# Reshaping a minibinder against a Flavobacterium N-acetyltransferase

The target is an N-acetyltransferase from Flavobacterium, or possibly one domain of it. The binding site spans a patch of strands carrying aromatic and acidic side chains, bordered by helices and loops.

Target sequence: MIAFPNKFVSLETERLLLKEISMQDLDFLFEIRNNEDNNRYIGRKKSSLEQVQQFITDRIEDFKAKRGIVWMIYDKESQQNIGSVCYWNFNSEAISAEIGYELASEFQGKGFMQEALSKVIDFGFNELNLQTIEAFTDEKNTASIKALEKFHFIQNTAFESDEVESLIMFTLTSTQL

Starting minibinder, 75 residues: MLPKVKVDVDEPMSQWEVQLGRYSVKVSRGFAPKIRVTVINNETGRREDVFFRAKDEDEVQERADEIFEEFIEEE

The predicted pose of the binder on its target:
């Protein structure tokens, strides 16, 4: 069974702190949501400040309702917020969750996402007791694909979506490791 | 017919669900721009996931209703 925690579990890596989303993240989230490079593969419209406030409120509520876990990623050295990673869309029958992640464009290419994903994937299998982690990305999002493949995610080639033709699905199962 | 589905088509992680007798219906907007509708018959374990694009809540509602109705008809 999925071992969803009652209290938020912060995570730490060599360079990063992964902390619960809060209103202190408002300015960062507003900034990345109004940057075309960060929205390209998510298909997200530019957001008003009020919409970002609502997003944060909803994600806090999701944790309380055991619907999602959102970590905001902070660089220890600069104390800057650089991105986020989450589990959501839990499936109790399959013992699975969907992983989502985003890194501000200026922090890409420095191994930060690999460092964060390594910790969050370990948490998913060993603390949440997930059997399967699912990831969806655009077929043209080469950076995301390479990150997933580095963690031995395997593209589900049986997955097809006629209505969203560029969408591809990856899975990682605990028995693969 | 499903109750009003409350999913923001522009917001990743927006999700909604309902239990209707033996059926569970979940609607979500992922990080890639798509809507996912999951229908489960909790008595048999039959499950279908359907992905589509939608421009607004009305289109989400229409497609979710169609998916649920088709699922039931195939039972």
């Amino acid at each position: 069974m999925i071992a969803f925690p009652n209290k938020f579990v912060s995570l730490e890596t060599e360079r990063l702190l992964l902390k619960e989303i809060s209103m202190q993240d408002l300015d960062f989230l507003f900034e990345i949501r109004n940057n075309e490079d960060n929205n390209r593969y998510i298909g997200r419209k530019k957001s008003s400040l009020e919409q970002v406030q609502q997003f944060i409120t909803d994600r806090i509520e999701d944790f309380k309702a055991k619907r999602g876990i959102v970590w905001m990623i902070y660089d220890k050295e600069s104390q800057q917020n650089i991105g986020s990673v989450c589990y959501w869309n839990f499936n109790s029958e399959a013992i699975s969750a969907e992983i989502g992640y985003e890194l501000a464009s200026e922090f890409q290419g420095k191994g930060f996402m690999q460092e964060a994903l390594s910790k969050v994937i370990d948490f998913g299998f060993n603390e949440l007791n997930l059997q399967t982690i699912e990831a969806f990305t655009d077929e043209k999002n080469t950076a995301s694909i390479k990150a997933l493949e580095k963690f031995h995610f395997i593209q589900n080639t049986a997955f097809e979506s006629d209505e969203v033709e560029s969408l591809i699905m990856f899975t990682l199962t605990s028995t693969q490791l | 017919m499903l109750p009003k589905v409350k999913v923001d088509v522009d917001e990743p992680m927006s999700q909604w669900e309902v239990q209707l007798g033996r059926y569970s219906v979940k609607v979500s907007r992922g990080f890639a721009p798509k809507i996912r509708v999951t229908v489960i018959n909790n008595e048999t374990g039959r499950r279908e996931d359907v992905f589509f694009r939608a421009k607004d809540e009305d289109e989400v509602q229409e497609r979710a209703d169609e998916i649920f109705e088709e699922f039931i008809e195939e039972e």

All structures and binding outcomes here came from computational prediction, and none from an experiment. Each mutant was built on the working design, the best found up to that point, and compared with it. Substitutions always refer to the binder.

## The target's loop from Y41 to S47

P33A was predicted to be beneficial. The binder's loop proline had rested against target I42 and G43, whereas alanine only grazed them and Y41. Elsewhere, binder D10 lost its salt bridge to target K45, K26 its hydrogen bond to target F90, and K34 its contact with target V164. These losses do not explain a gain, though removing proline frees a backbone NH and may have let the loop settle differently. A33 was carried forward.

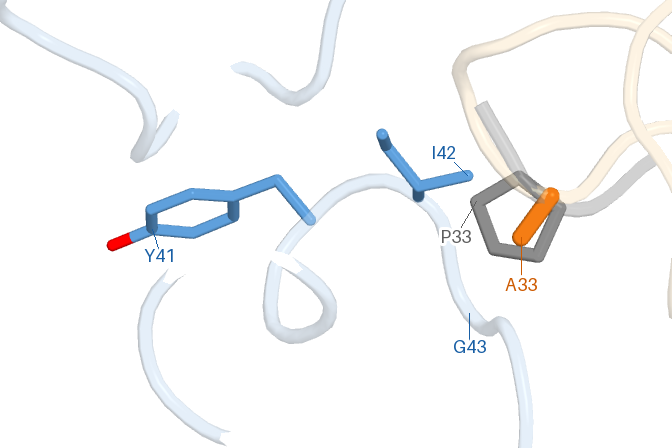
P33A beside target Y41, I42 and G43, with the old side chain in gray, the new one in orange and target residues in blue. Each close-up shows one of several predicted models, with close polar atoms joined by dashes; the discussion ignores those that don't recur across predictions.

The double mutant D10N/K34H ranked better. In its loop, binder D10 had simply leaned on target K45. Asparagine, which can both donate and accept hydrogen bonds, added contact with target R44 and bonded to S47 and the K45 backbone. At loop position 34, histidine gave up the lysine's salt bridge to target E98, kept F136 and L167, and reached V164. Either change could have supplied the gain, and both joined the working design.

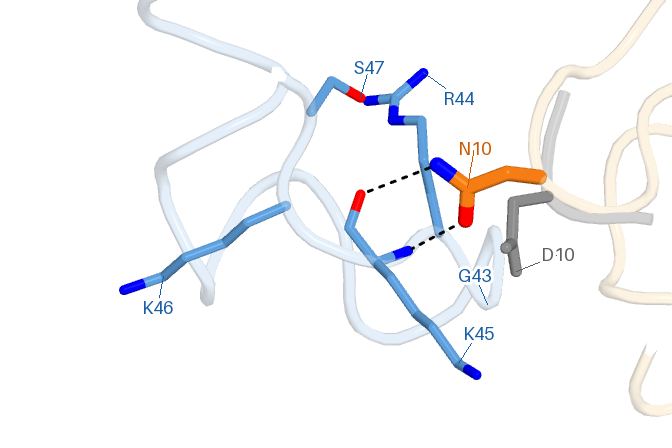
D10N and the target loop from G43 to S47.

## The strand surface around target W88 and E134

R36Q was predicted to be neutral. On the binder's third strand, arginine had formed a salt bridge with target E134, while glutamine merely brushed target N89. Binder S28 also lost its hydrogen bond to N89. Neither interaction seemed essential here, but with no gain, R36 stayed.

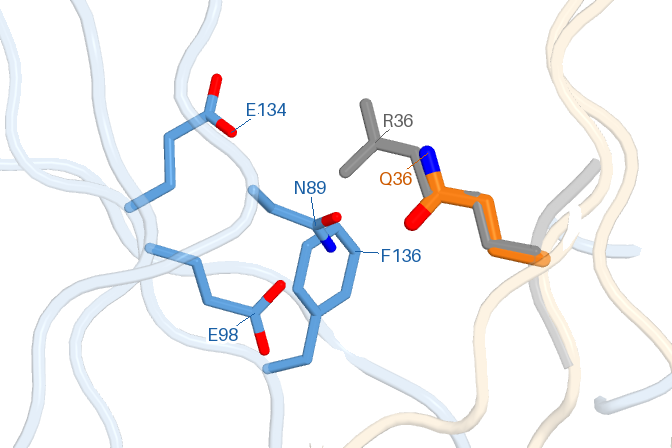
R36Q near target N89, E98, E134 and F136.

S14A/R36A likewise left the ranking about level. Position 14, on the first strand, lay at the fringe of target R59 and W88 as either residue. A36 made no lasting target contact, and the bond from binder S28 to target N89 disappeared again. This reinforced the inference that the E134 salt bridge added little, perhaps because burying charges costs hydration. Neither substitution was kept.

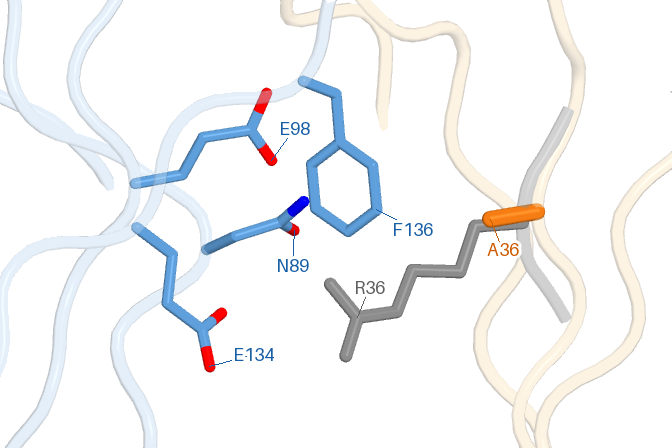
R36A with target N89, E98, E134 and F136.

The calculation was indifferent to Q15M/R53K. On the first strand, methionine traded the glutamine's contact with target R67 for one with W88, a plausible partner for a nonpolar chain. Lysine at loop position 53 stayed against target V164 but lacked the arginine's hydrogen bond to S166, and binder H34 lost touch with target F136. Gains and losses may have cancelled, and the working design was unchanged.

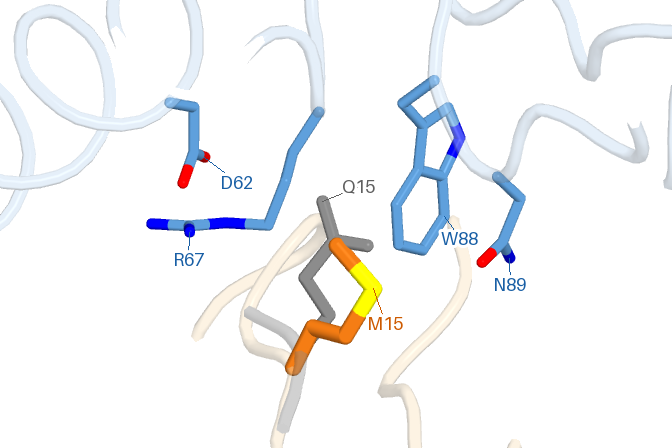
Q15M among target D62, R67, W88 and N89.

## The rim near target R33 and K45

E11M/R47I was predicted to be deleterious. Binder E11, in a loop, had lain against target R33 and F55 and formed a salt bridge with R33. Methionine kept F55 and reached target Q51, but could not pair with the charge. Position 47, on the fourth strand, lost only a glancing contact with target N91. The missing salt bridge was the likelier cause, though it was not isolated, and the mutant was dropped.

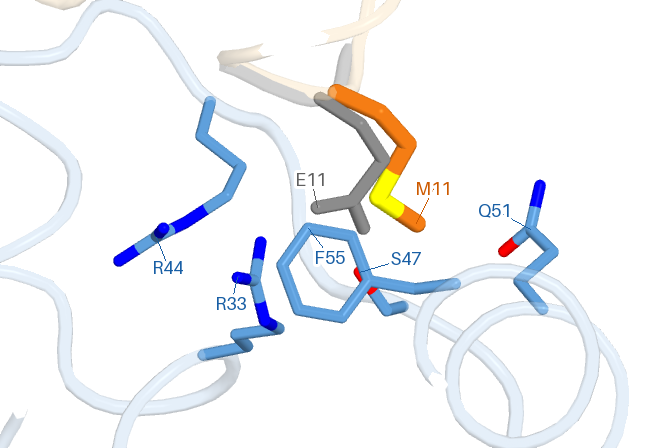
E11M with target R33, R44, S47, Q51 and F55.

K55E made no appreciable difference to the ranking. The binder's loop lysine had no persistent target contact, and glutamate only skimmed target K45. The opposite charges were probably too loosely associated to matter, so K55 remained.

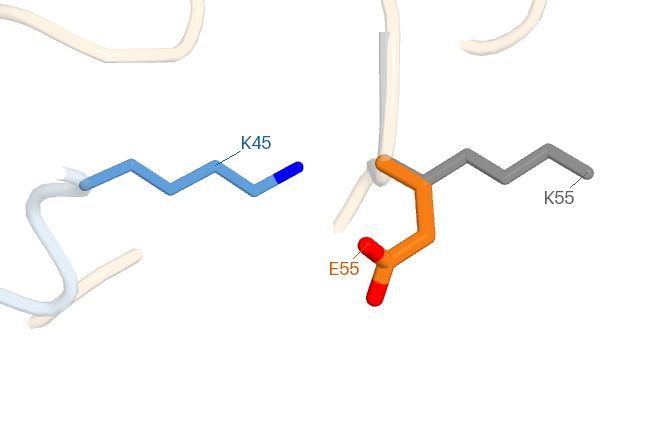
K55E and target K45.

## The central contacts, from target I42 to F136

M13Y/S28Q was disfavored by the calculation. From the first strand, binder M13 had nestled among target R59, V70, C86 and W88, its backbone hydrogen bonded to R59. Tyrosine gained F55 but lost V70 and that bond. On the second strand, Q28 preserved the serine's contacts with target W88 and N89. Binder Q15 shifted from target R67 to W88, while K26 lost its bond to target N89 and R36 its salt bridge to target E134. The larger side chains may have displaced their neighbors, and both were discarded.

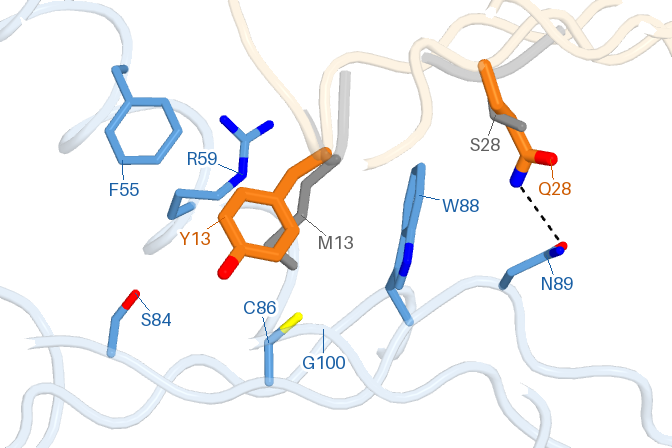
M13Y and S28Q with target F55, R59, C86, W88 and N89.

K26E/R29F also ranked worse. Both original residues were hydrogen bond donors on the second strand, K26 to target N89 and R29 to the backbone of target I42 and G43. Glutamate made no stable contact, and phenylalanine, which cannot donate such bonds, only grazed target I42 and W88. A backbone hydrogen bond between binder A33 and target I42, which proline could not have donated, vanished too. The loss of this polar network probably explained the result, and K26 and R29 were retained.

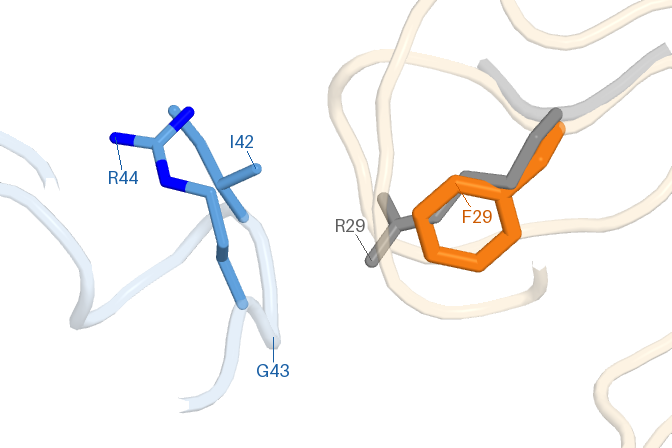
R29F beside target I42, G43 and R44.

F31V/F51Q was predicted to be strongly deleterious. Binder F31 had extended from a loop onto target C86, W88 and G100, where the shorter valine managed only faint contacts. On the fourth strand, F51 had covered target F136, F159 and L167, and polar glutamine lost F136. The hydrogen bonds from binder S28 to target N89 and from binder A33 to target I42 also broke. At least one ring appeared to be a hydrophobic anchor, and both phenylalanines stayed.

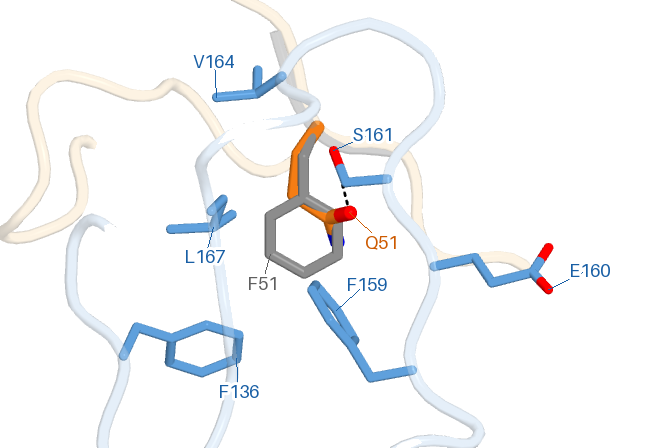
F51Q among target F136, F159, V164 and L167.

M13G/S28G was favored by the calculation. G13 gave up the methionine's packing and backbone hydrogen bond, leaving light contact with target R59, D62 and W88. G28 lost the bond to target N89 and scarcely met W88. Their neighbors rearranged: binder Q15 moved from target R67 onto W88, K26 regained the target F90 backbone, and R36 replaced H34 against target F136. Since enlarging the same pair had hurt, removing bulk may have let the strands seat better. The glycines, untested separately, entered the working design together.

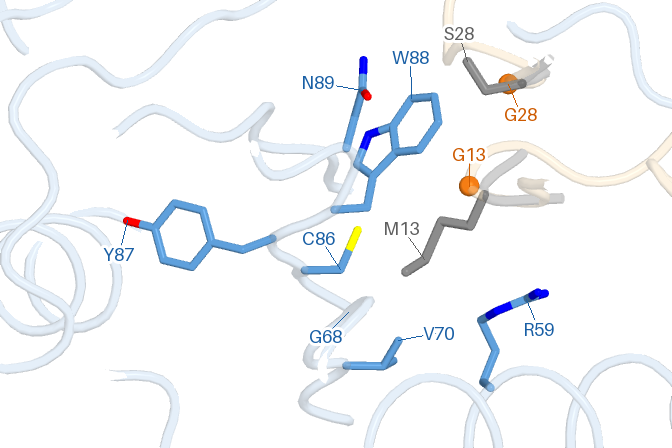
M13G and S28G with target R59, V70, C86, W88 and N89.

P12G/Q15Y ranked worse. Binder P12 had rested on target I42, a loop contact that glycine exchanged for a faint one with F55. Q15 had been hydrogen bonded to the backbone of target R67 and N89. Tyrosine lay against both residues and W88 without those bonds, and binder K26 lost its own bond to N89. A looser loop or the missing hydrogen bonds could have been responsible, and the pair was set aside.

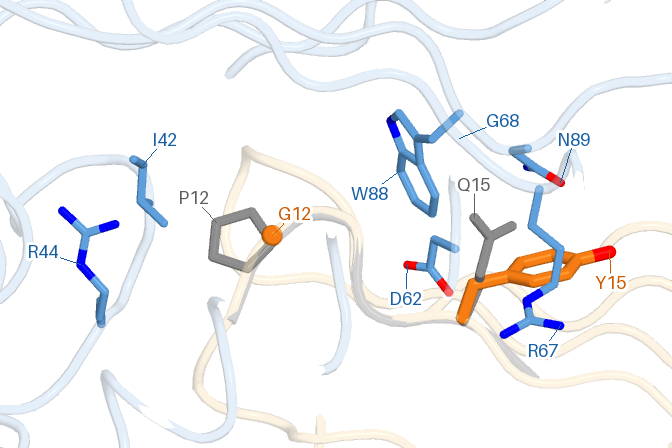
P12G and Q15Y with target I42, R67, W88 and N89.

## The aromatic patches around target F136 and W88

The calculation disfavored H34W/R63K. Tryptophan added target F136 to the histidine's contacts with V164 and L167, but binder R36 lost F136 and binder A32 lost target T137. In the binder's helix, K63 preserved the salt bridge to target E163. The large indole may have crowded its neighbors, although a cost from lysine could not be excluded. Neither was adopted.

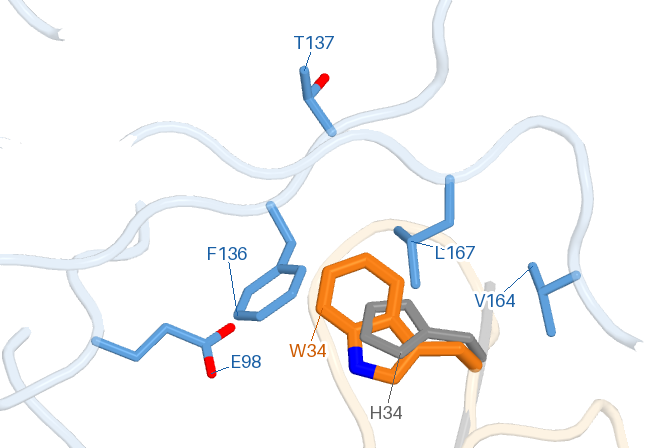
H34W near target E98, F136, T137, V164 and L167.

R36Y/F51K was predicted to be deleterious. Binder R36 now formed salt bridges with target E98 and E134 and lay against F136. Tyrosine instead met target W88 and hydrogen bonded to N89. K51 kept the phenylalanine's partners, target F136, F159 and L167, but brought a charge to that nonpolar patch. Earlier tolerance at position 36 pointed toward F51K as the cause, though the arginine had since gained contacts. The mutant was not kept.

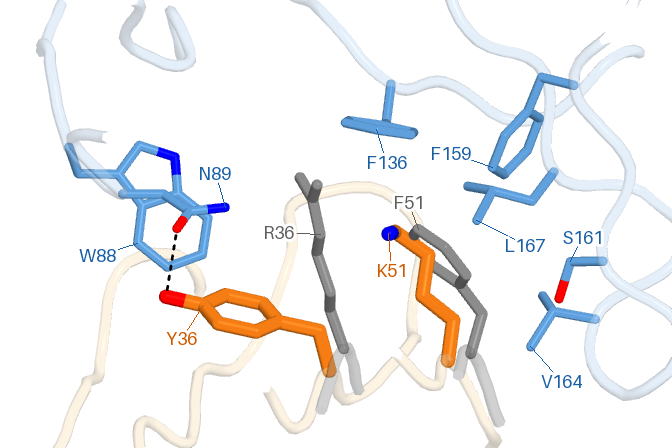
R36Y and F51K with target W88, N89, F136, F159 and L167.

Q15E/F31W came out neutral. Glutamate kept target W88 and the bond to the N89 backbone, and touched R67 without bonding to its backbone. Tryptophan retained target C86, W88 and G100 and extended to I42, Y101 and E102. The site seemed to accommodate a larger ring, but the pair offered no advantage and was not carried forward.

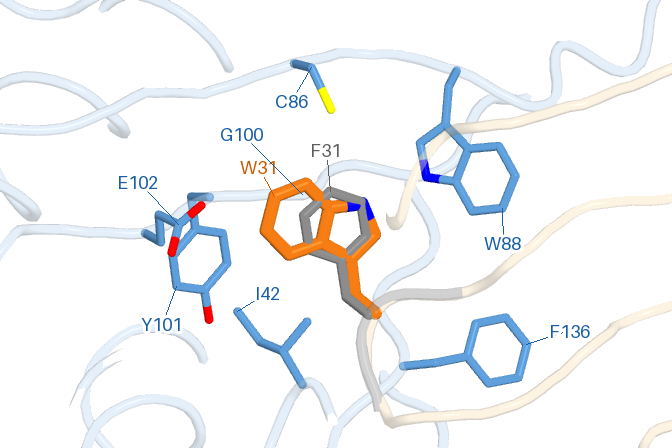
F31W among target I42, C86, W88, G100, Y101 and E102.

## The whole interface

The best design combined D10N, M13G, S28G, P33A and K34H. It ranked far better than the start, with a confidently predicted interface.

Final sequence: MLPKVKVDVNEPGSQWEVQLGRYSVKVGRGFAAHIRVTVINNETGRREDVFFRAKDEDEVQERADEIFEEFIEEE

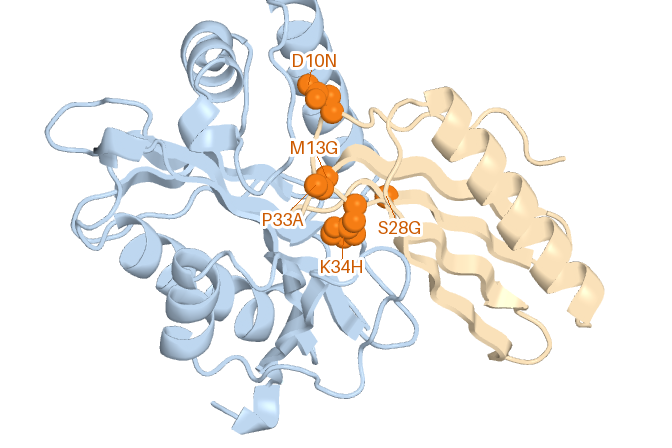
The final complex, with the target in pale blue, the binder in pale orange and side chains that differ from the start as orange spheres.

The predictions favored an aromatic ring at binder position 31, over target C86, W88 and G100, and phenylalanine at 51, against target F136, F159 and L167. Around these, they favored polar partners: N10 for target K45 and S47, E11 for target R33, K26 for target N89 and F90, and R29 for the backbone of target I42 and G43. Alanine suited position 33, the best design held proline at 12 and histidine at 34, and glycines at 13 and 28 were favored as a pair. Positions 14, 15, 36, 53 and 55 tolerated some changes without improving.

Although most substitutions were tested in pairs, the predictions argued against bulk at 13 and 28, tryptophan at 34, a small side chain at 31, polar or charged residues at 51, and removing the polar partners at 11, 26 and 29.